The surface this binder covers on the FlgN protein from Moorella is mostly helical, with leucines and other nonpolar side chains set among charged ones, and it takes in a stretch of loop near the C terminus. The binder is a 68-residue minibinder made of two helices joined by a long loop. Every structure here is computed, and every verdict on binding comes from a prediction of the interface, not a measurement.

The target sequence: MRELADVLRDELAVLQELLAVGRQEQEALMTDDLAGIQAATGRKEELARRLAALEEERQQVMGASPETSVAGAPASRERGRDDDEINRLRDSLRQAVREFQEVNETNRLLARQSLVYVQKMLSLLLPKGVSTGIMDRLV

The starting binder: MSRKEAIERLLERALALILALEDDDPRAAIDDEDGDGDGDSEAERRYLETLRERRREVEELMKEVLDQ

Backbone model:
């Protein structure tokens, strides 16, 4: 059984790696680097599975500690130091999540714009009467 | 480049973009940091279902083009 701080440190490391991959994806989207987009998607899937496993572990560790589930309980001096590290890790996680959300939102916009462009080009090249969800509507 | 090759490249790009959009939310693995997002889960589920349908349609068209 691992301590909460160990799980949070691992979550932060995975999330920071997700952020780096998100920035690589953004560059690939802006330069039409198809191999780069595919590599980023594959890497994000791997990191998401690792993060989901860490999140499940965090919930088990938090469920096993009554002190973390009791609202308003005063902390001891010794637990105050541990709580300070936990709070710093939680703050770092929140910041990393916000940064990833911003990168991800931009990447979703870029991907949707690219998909609209691809749909328009396909409509010009495909025979009349061929129908797809991409050809019919992207709105 | 031939018309067939252009269509194939556009379909490959569409598939990569759709897959990227499908896998774009690892936040579901980090619950309770913010607590927002409950109100949007039905809309997000419908969006993901739409993307999966479009992916299948692209895959079918790629198969048809390659069989030419």
């Amino acid at each position: 059984m691992r301590e909460l701080a160990d799980v949070l440190r691992d979550e932060l490391a995975v999330l920071q790696e997700l952020l780096a991959v998100g920035r690589q994806e953004q560059e690939a989207l802006m330069t039409d680097d198809l191999a780069g987009i595919q590599a980023a998607t594959g890497r994000k899937e791997e990191l998401a599975r690792r993060l989901a496993a860490l999140e499940e572990e965090r919930q088990q560790v938090m469920g096993a500690s009554p002190e973390t589930s009791v609202a308003g309980a005063p902390a001891s001096r010794e637990r105050g130091r541990d709580d300070d590290e936990i709070n710093r890790l939680r703050d770092s996680l929140r910041q990393a999540v916000r940064e990833f959300q911003e990168v991800n939102e931009t990447n979703r916009l870029l991907a949707r714009q690219s998909l609209v462009y691809v749909q328009k080009m396909l409509s010009l090249l495909l025979p009349k009467g061929v129908s797809t969800g991409i050809m019919d509507r992207l709105v | 480049m031939s018309r067939k090759e252009a269509i194939e490249r556009l379909l490959e790009r569409a598939l990569a973009l759709i897959l990227a959009l499908e896998d774009d939310d690892p936040r579901a693995a980090i619950d309770d940091e913010d607590g927002d997002g409950d109100g949007d889960s039905e809309a997000e589920r419908r969006y993901l279902e739409t993307l999966r349908e479009r992916r299948r349609e692209v895959e079918e068209l790629m198969k048809e083009v390659l069989d030419q």

At the outset, the binder's first helix lays I7, L10, L11, L17, I18 and L21 along the target from R108 to L126. In the binder's loop, I30 reaches target L15 and L51, while the second helix meets the target's C-terminal stretch.

The first mutant, L10->Y, is predicted to be beneficial. In the first helix, the leucine rests against target V118, M121 and L122. Tyrosine keeps these neighbours and adds target L125, so the larger ring probably covers more of this nonpolar patch. This mutant becomes the running best.

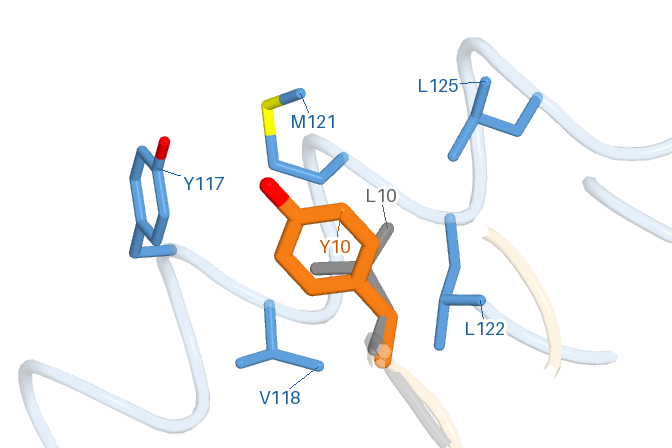
L10->Y beside target Y117, V118, M121, L122 and L125, with the old side chain gray, the new one orange and the target's residues blue. Only one of the repeated predictions is pictured each time, with dashes for its possible hydrogen bonds; some don't hold up in repeat predictions, and the text doesn't count them.

The pair L21->W/E57->Y is predicted to be deleterious and is dropped. In the first helix, tryptophan stays against target R108 and R112 but exchanges A111 for L115. In the second, tyrosine gives up the glutamate's salt bridge to target R137 for a hydrogen bond to the backbone of G133. Either an awkward fit of the indole or the lost charge pair could be responsible.

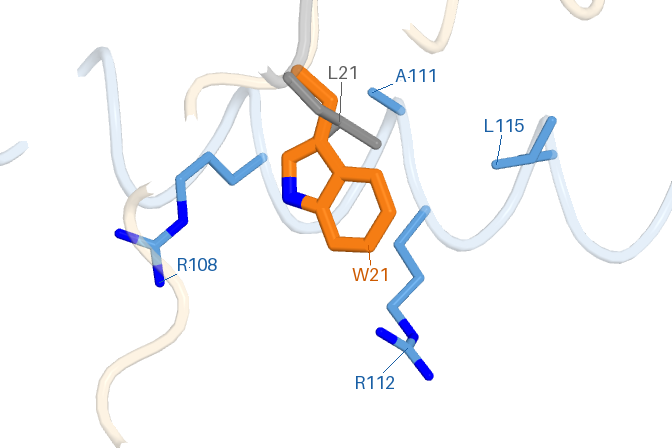
L21->W among target R108, A111, R112 and L115.

For R13->K, in the first helix, the prediction is neutral. Lysine preserves the salt bridge to target D32 and the contact with V118, though not that with L34, and binder A16 picks up target Q38. Either positive side chain seems to serve, and the arginine stays.

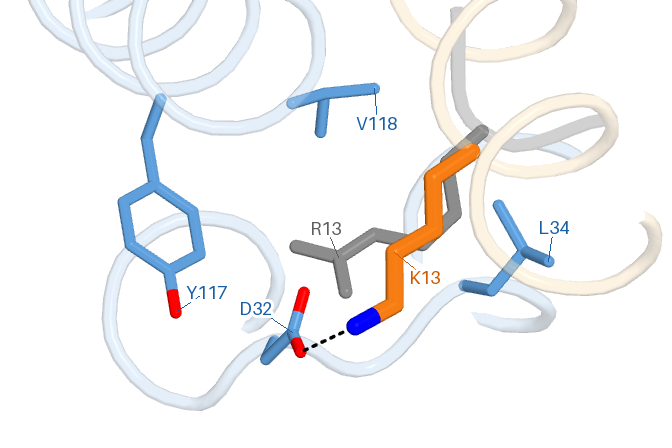
R13->K with target D32, L34, Y117 and V118.

D23->I/D36->A also comes out neutral in the prediction. At the end of the first helix, isoleucine removes a negative charge from beside target E45 and lies against both K44 and E45. That looks like sensible chemistry, yet the pair brings no gain and is not kept. Binder position 36, in the loop, has no lasting contact in either form.

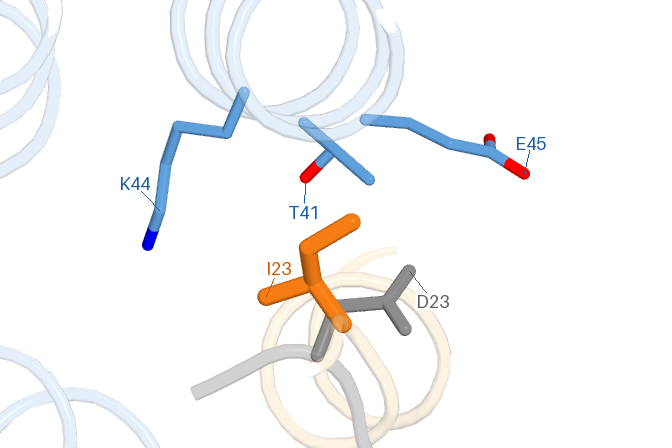
D23->I near target T41, K44 and E45.

The loop swap D25->T is predicted to be neutral. The aspartate only grazes target F100, Q101 and N104, whereas threonine settles against target L18 and A48, and binder L21 gains a backbone hydrogen bond to target R108. The new contacts apparently add little, and the running best is unchanged.

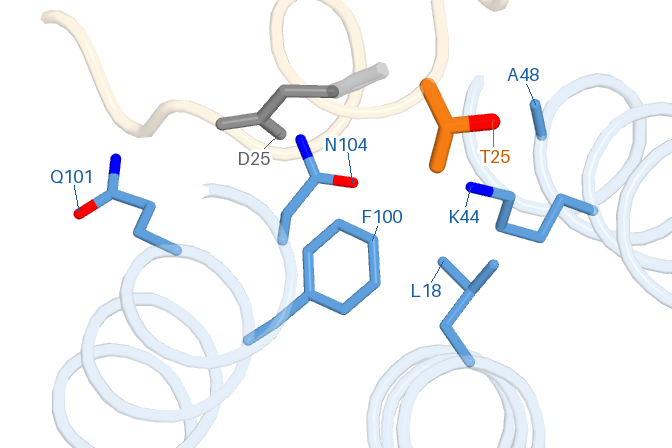
D25->T amid target L18, K44, A48, F100, Q101 and N104.

With R54->A, in the second helix, the predicted effect is beneficial. The arginine hydrogen-bonds to the backbone of target D136 and R137; alanine forfeits those bonds and sits against L138. Binder Y47 and T50 now meet target L138 too, and binder Y10 reaches target Y117. Removing a long side chain plausibly lets the target's tail nestle against the helix. A54 joins Y10 in the running best.

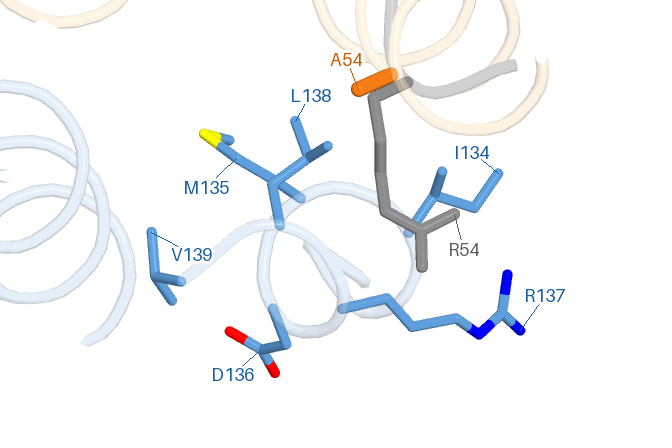
R54->A alongside the target stretch from I134 to V139.

A20->N/D31->N is predicted to be neutral. In the first helix, the alanine only brushes target E25, I37 and T41, while asparagine hydrogen-bonds to E25 and T41. Binder position 31 goes from no lasting contact to skimming target E55. Elsewhere, binder A16 meets target Q38, and binder R27 comes near the like charge of target R108. The new bonds may merely repay the cost of taking polar groups out of water. Neither swap is retained.

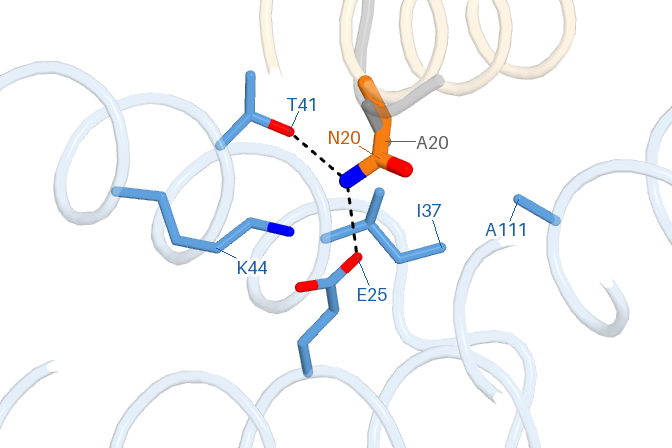
A20->N with target E25, I37, T41, K44 and A111.

A neutral prediction follows for D24->S. This loop aspartate has no persistent partner in the running best, while serine leans on target R108, hydrogen-bonds to it and makes a backbone hydrogen bond to target N104. The contacts do not explain the absence of a gain, and the aspartate remains.

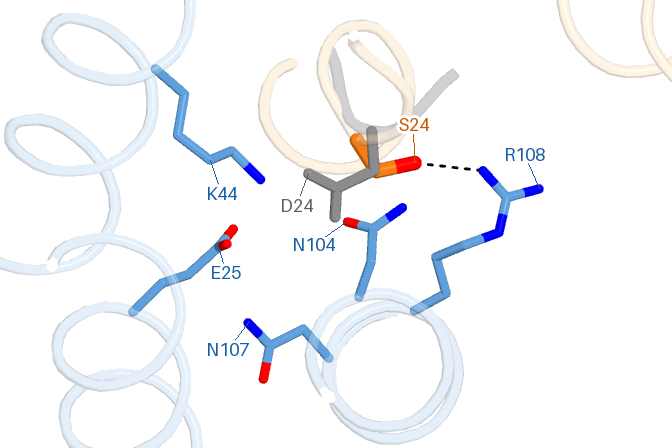
D24->S near target E25, K44, N104, N107 and R108.

D25->T returns, now on the binder carrying A54, and is again predicted to be neutral. Where the aspartate has no stable contact, threonine touches target L18, K44 and A48, and binder P26 meets target N104. In both backgrounds, then, extra contact here fails to improve the design, and the swap is left out.

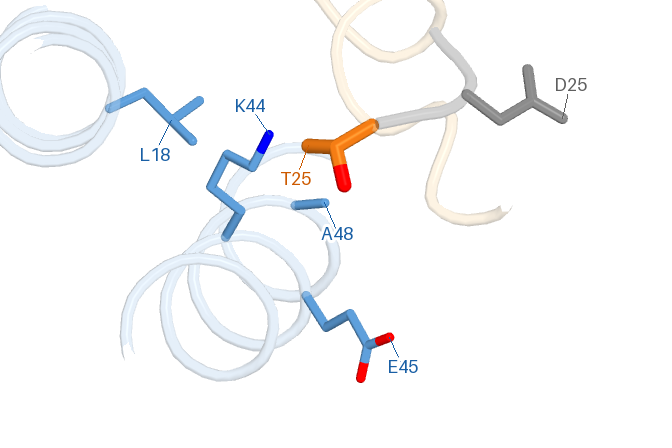
D25->T beside target L18, K44, E45 and A48, with the old binder laid onto the new pose.

The double mutant D23->L/R27->I is predicted to be beneficial. Leucine removes the like charge beside target E45 and lies along K44 and E45. In the loop, an arginine with no settled partner gives way to an isoleucine that reaches a nonpolar cluster of target L15, L51, V97 and F100. Nearby, binder D24 gains a salt bridge to target R108, binder A29 touches target A52, and binder D31 hydrogen-bonds to target Q101.

Since the earlier pair containing D23->I is neutral, it is tempting to infer that I27 anchors the loop, but no mutant separates the two swaps. Both enter the running best.

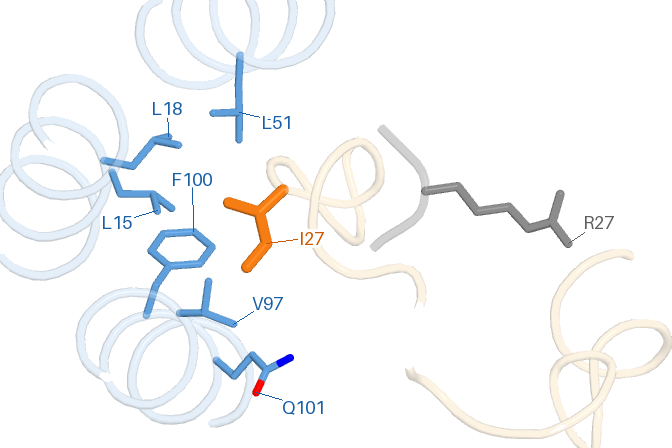
R27->I among target L15, L18, L51, V97, F100 and Q101, with the old binder superposed on the new pose.

Reversing a charge in the second helix with E57->R is predicted to be deleterious. The glutamate now lies against target T132 and I134 and hydrogen-bonds to the backbone of G133, I134 and M135. Arginine holds on to I134 but bonds to the backbone of target S131 instead. Binder D24, A29 and A54 also lose their respective contacts with target R108, A52 and L138. A carboxylate can accept hydrogen bonds from a run of backbone amides, which may be what arginine cannot replace. The glutamate is kept.

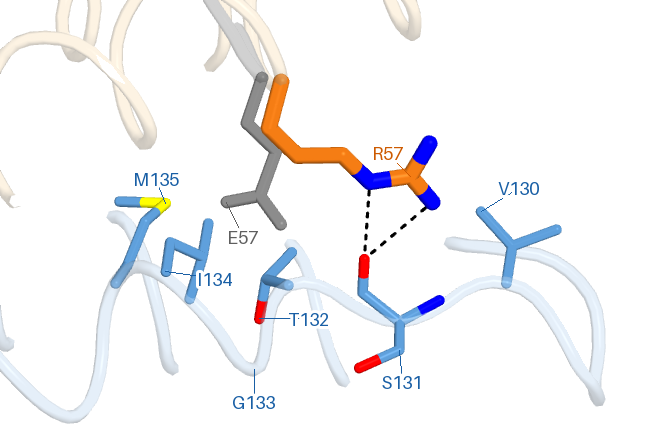
E57->R along the target segment from V130 to M135.

For L19->R/A43->R, the computed effect is neutral. In the first helix, a leucine that hardly reaches target T41 becomes an arginine paired with target E45, while position 43 in the second helix makes no regular contact either way. A salt bridge at the rim is probably worth little in competition with water, and the running best stands.

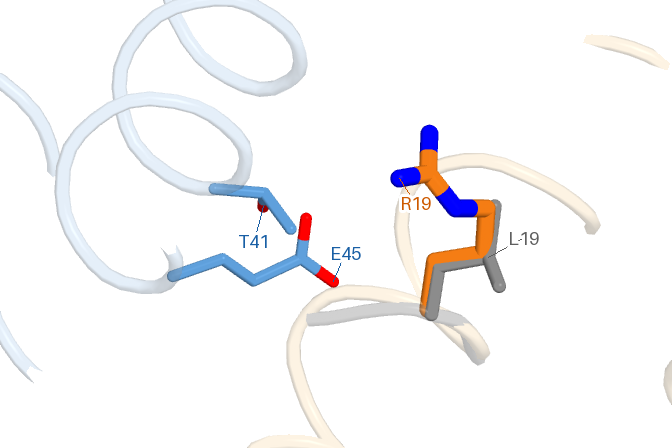
L19->R with target T41 and E45.

Two swaps in the first helix, A6->I/E12->F, are together predicted to be neutral. Before and after, position 6 only grazes target L125 and position 12 only grazes target L34, so the added nonpolar bulk seems to find little to cover. Binder Y10 gains a hydrogen bond to target Y117 and binder P26 touches target L18, but the pair is not carried forward.

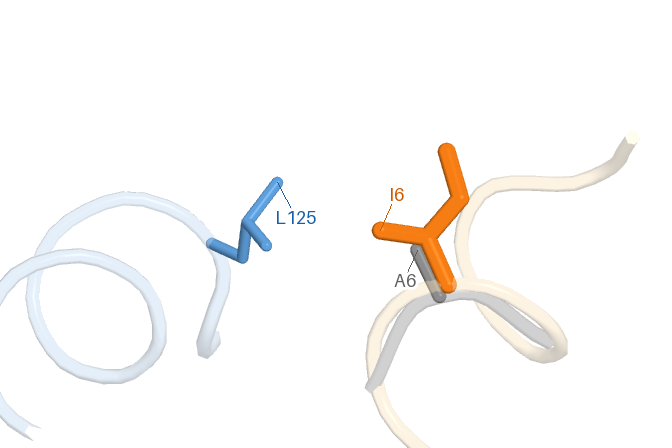
A6->I next to target L125.

L51->E, in the binder's second helix, is predicted to be strongly deleterious. The leucine rests on target L138, whereas glutamate finds no stable partner. Binder Y47 and T50 lose target L138 as well, and binder E53 loses target I134. Binder I18 now meets target I134 and R137, and binder D24 leans on target R108. The pattern suggests that a charge in this nonpolar seat displaces the target's tail. The leucine stays.

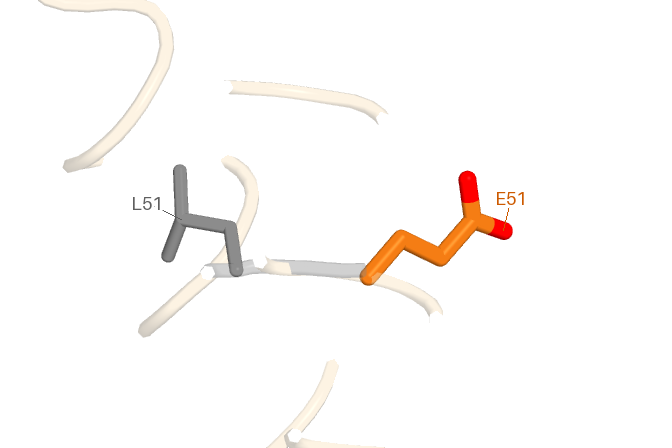
L51->E with the old binder laid onto the new pose and no target residue near enough to be drawn.

Enlarging the ring with Y10->W is neutral by prediction. Tryptophan covers the same target residues as tyrosine, Y117, V118, M121, L122 and L125, while binder R3 no longer rests against target L125. Tyrosine appears large enough for this patch and is retained.

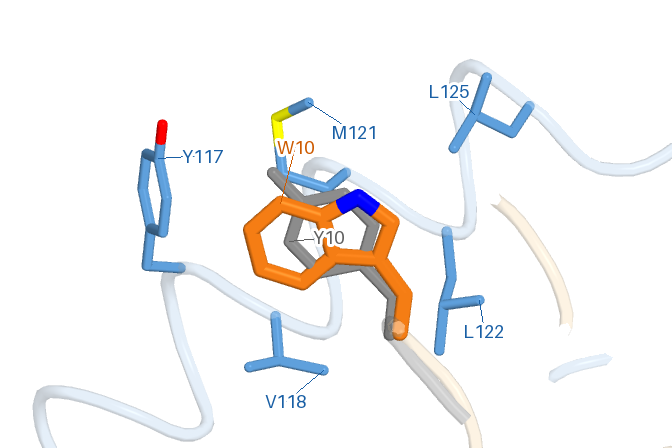
Y10->W against target Y117, V118, M121, L122 and L125.

R13->L is predicted to be neutral and is not adopted. In this background the arginine touches target L34 and V118 without a salt bridge, and leucine touches target D32 and V118. As lysine and leucine are both tolerated, charge seems unimportant at this position.

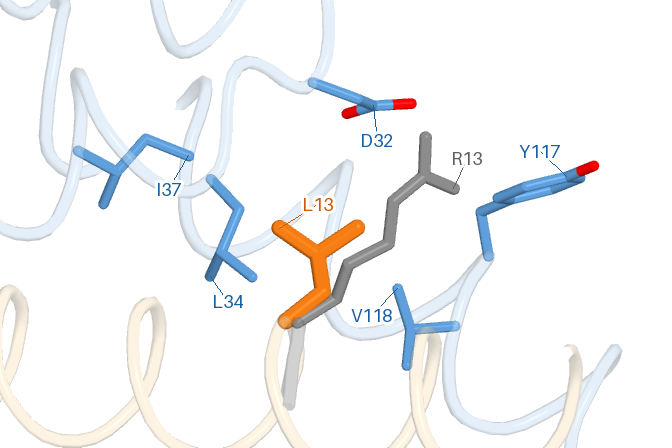
R13->L with target D32, L34, I37, Y117 and V118.

The overall best design carries L10->Y/D23->L/R27->I/R54->A. It is predicted to be far better than the starting binder, and its interface is modelled with confidence.

Its sequence: MSRKEAIERYLERALALILALELDDPIAAIDDEDGDGDGDSEAERRYLETLREARREVEELMKEVLDQ

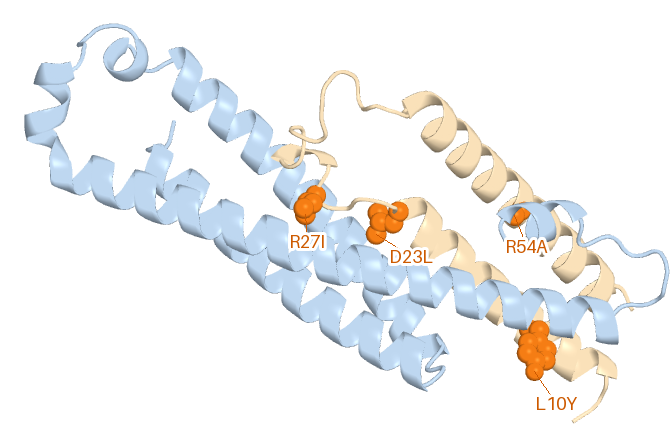
The whole final complex, with the target pale blue, the binder pale orange and the side chains that differ from the start as orange spheres.

The predictions favor a binder that engages three parts of this target. Along the target helix from R108 to L125, they favor a nonpolar face, supplied by binder I7, L11, L17, I18 and L21, with an aromatic ring at position 10, where tyrosine does as well as tryptophan. Around the binder's loop, they favor L23 and I27 as a pair, the first an uncharged neighbour for target K44 and E45, the second joining binder I30 at the target's cluster of L15, L51 and V97. At the target's tail, they favor a nonpolar binder L51 and a small A54 to seat target L138, with binder E57 bonding to the target backbone from G133 to M135.

The clearest thing to avoid is glutamate at binder position 51, followed by arginine at 54 or 57 and the combination of W21 with Y57. Extra hydrogen bonds, salt bridges or bulk around the edges bring no predicted gain in these mutants, whereas each predicted improvement comes with more contact against the target's nonpolar side chains.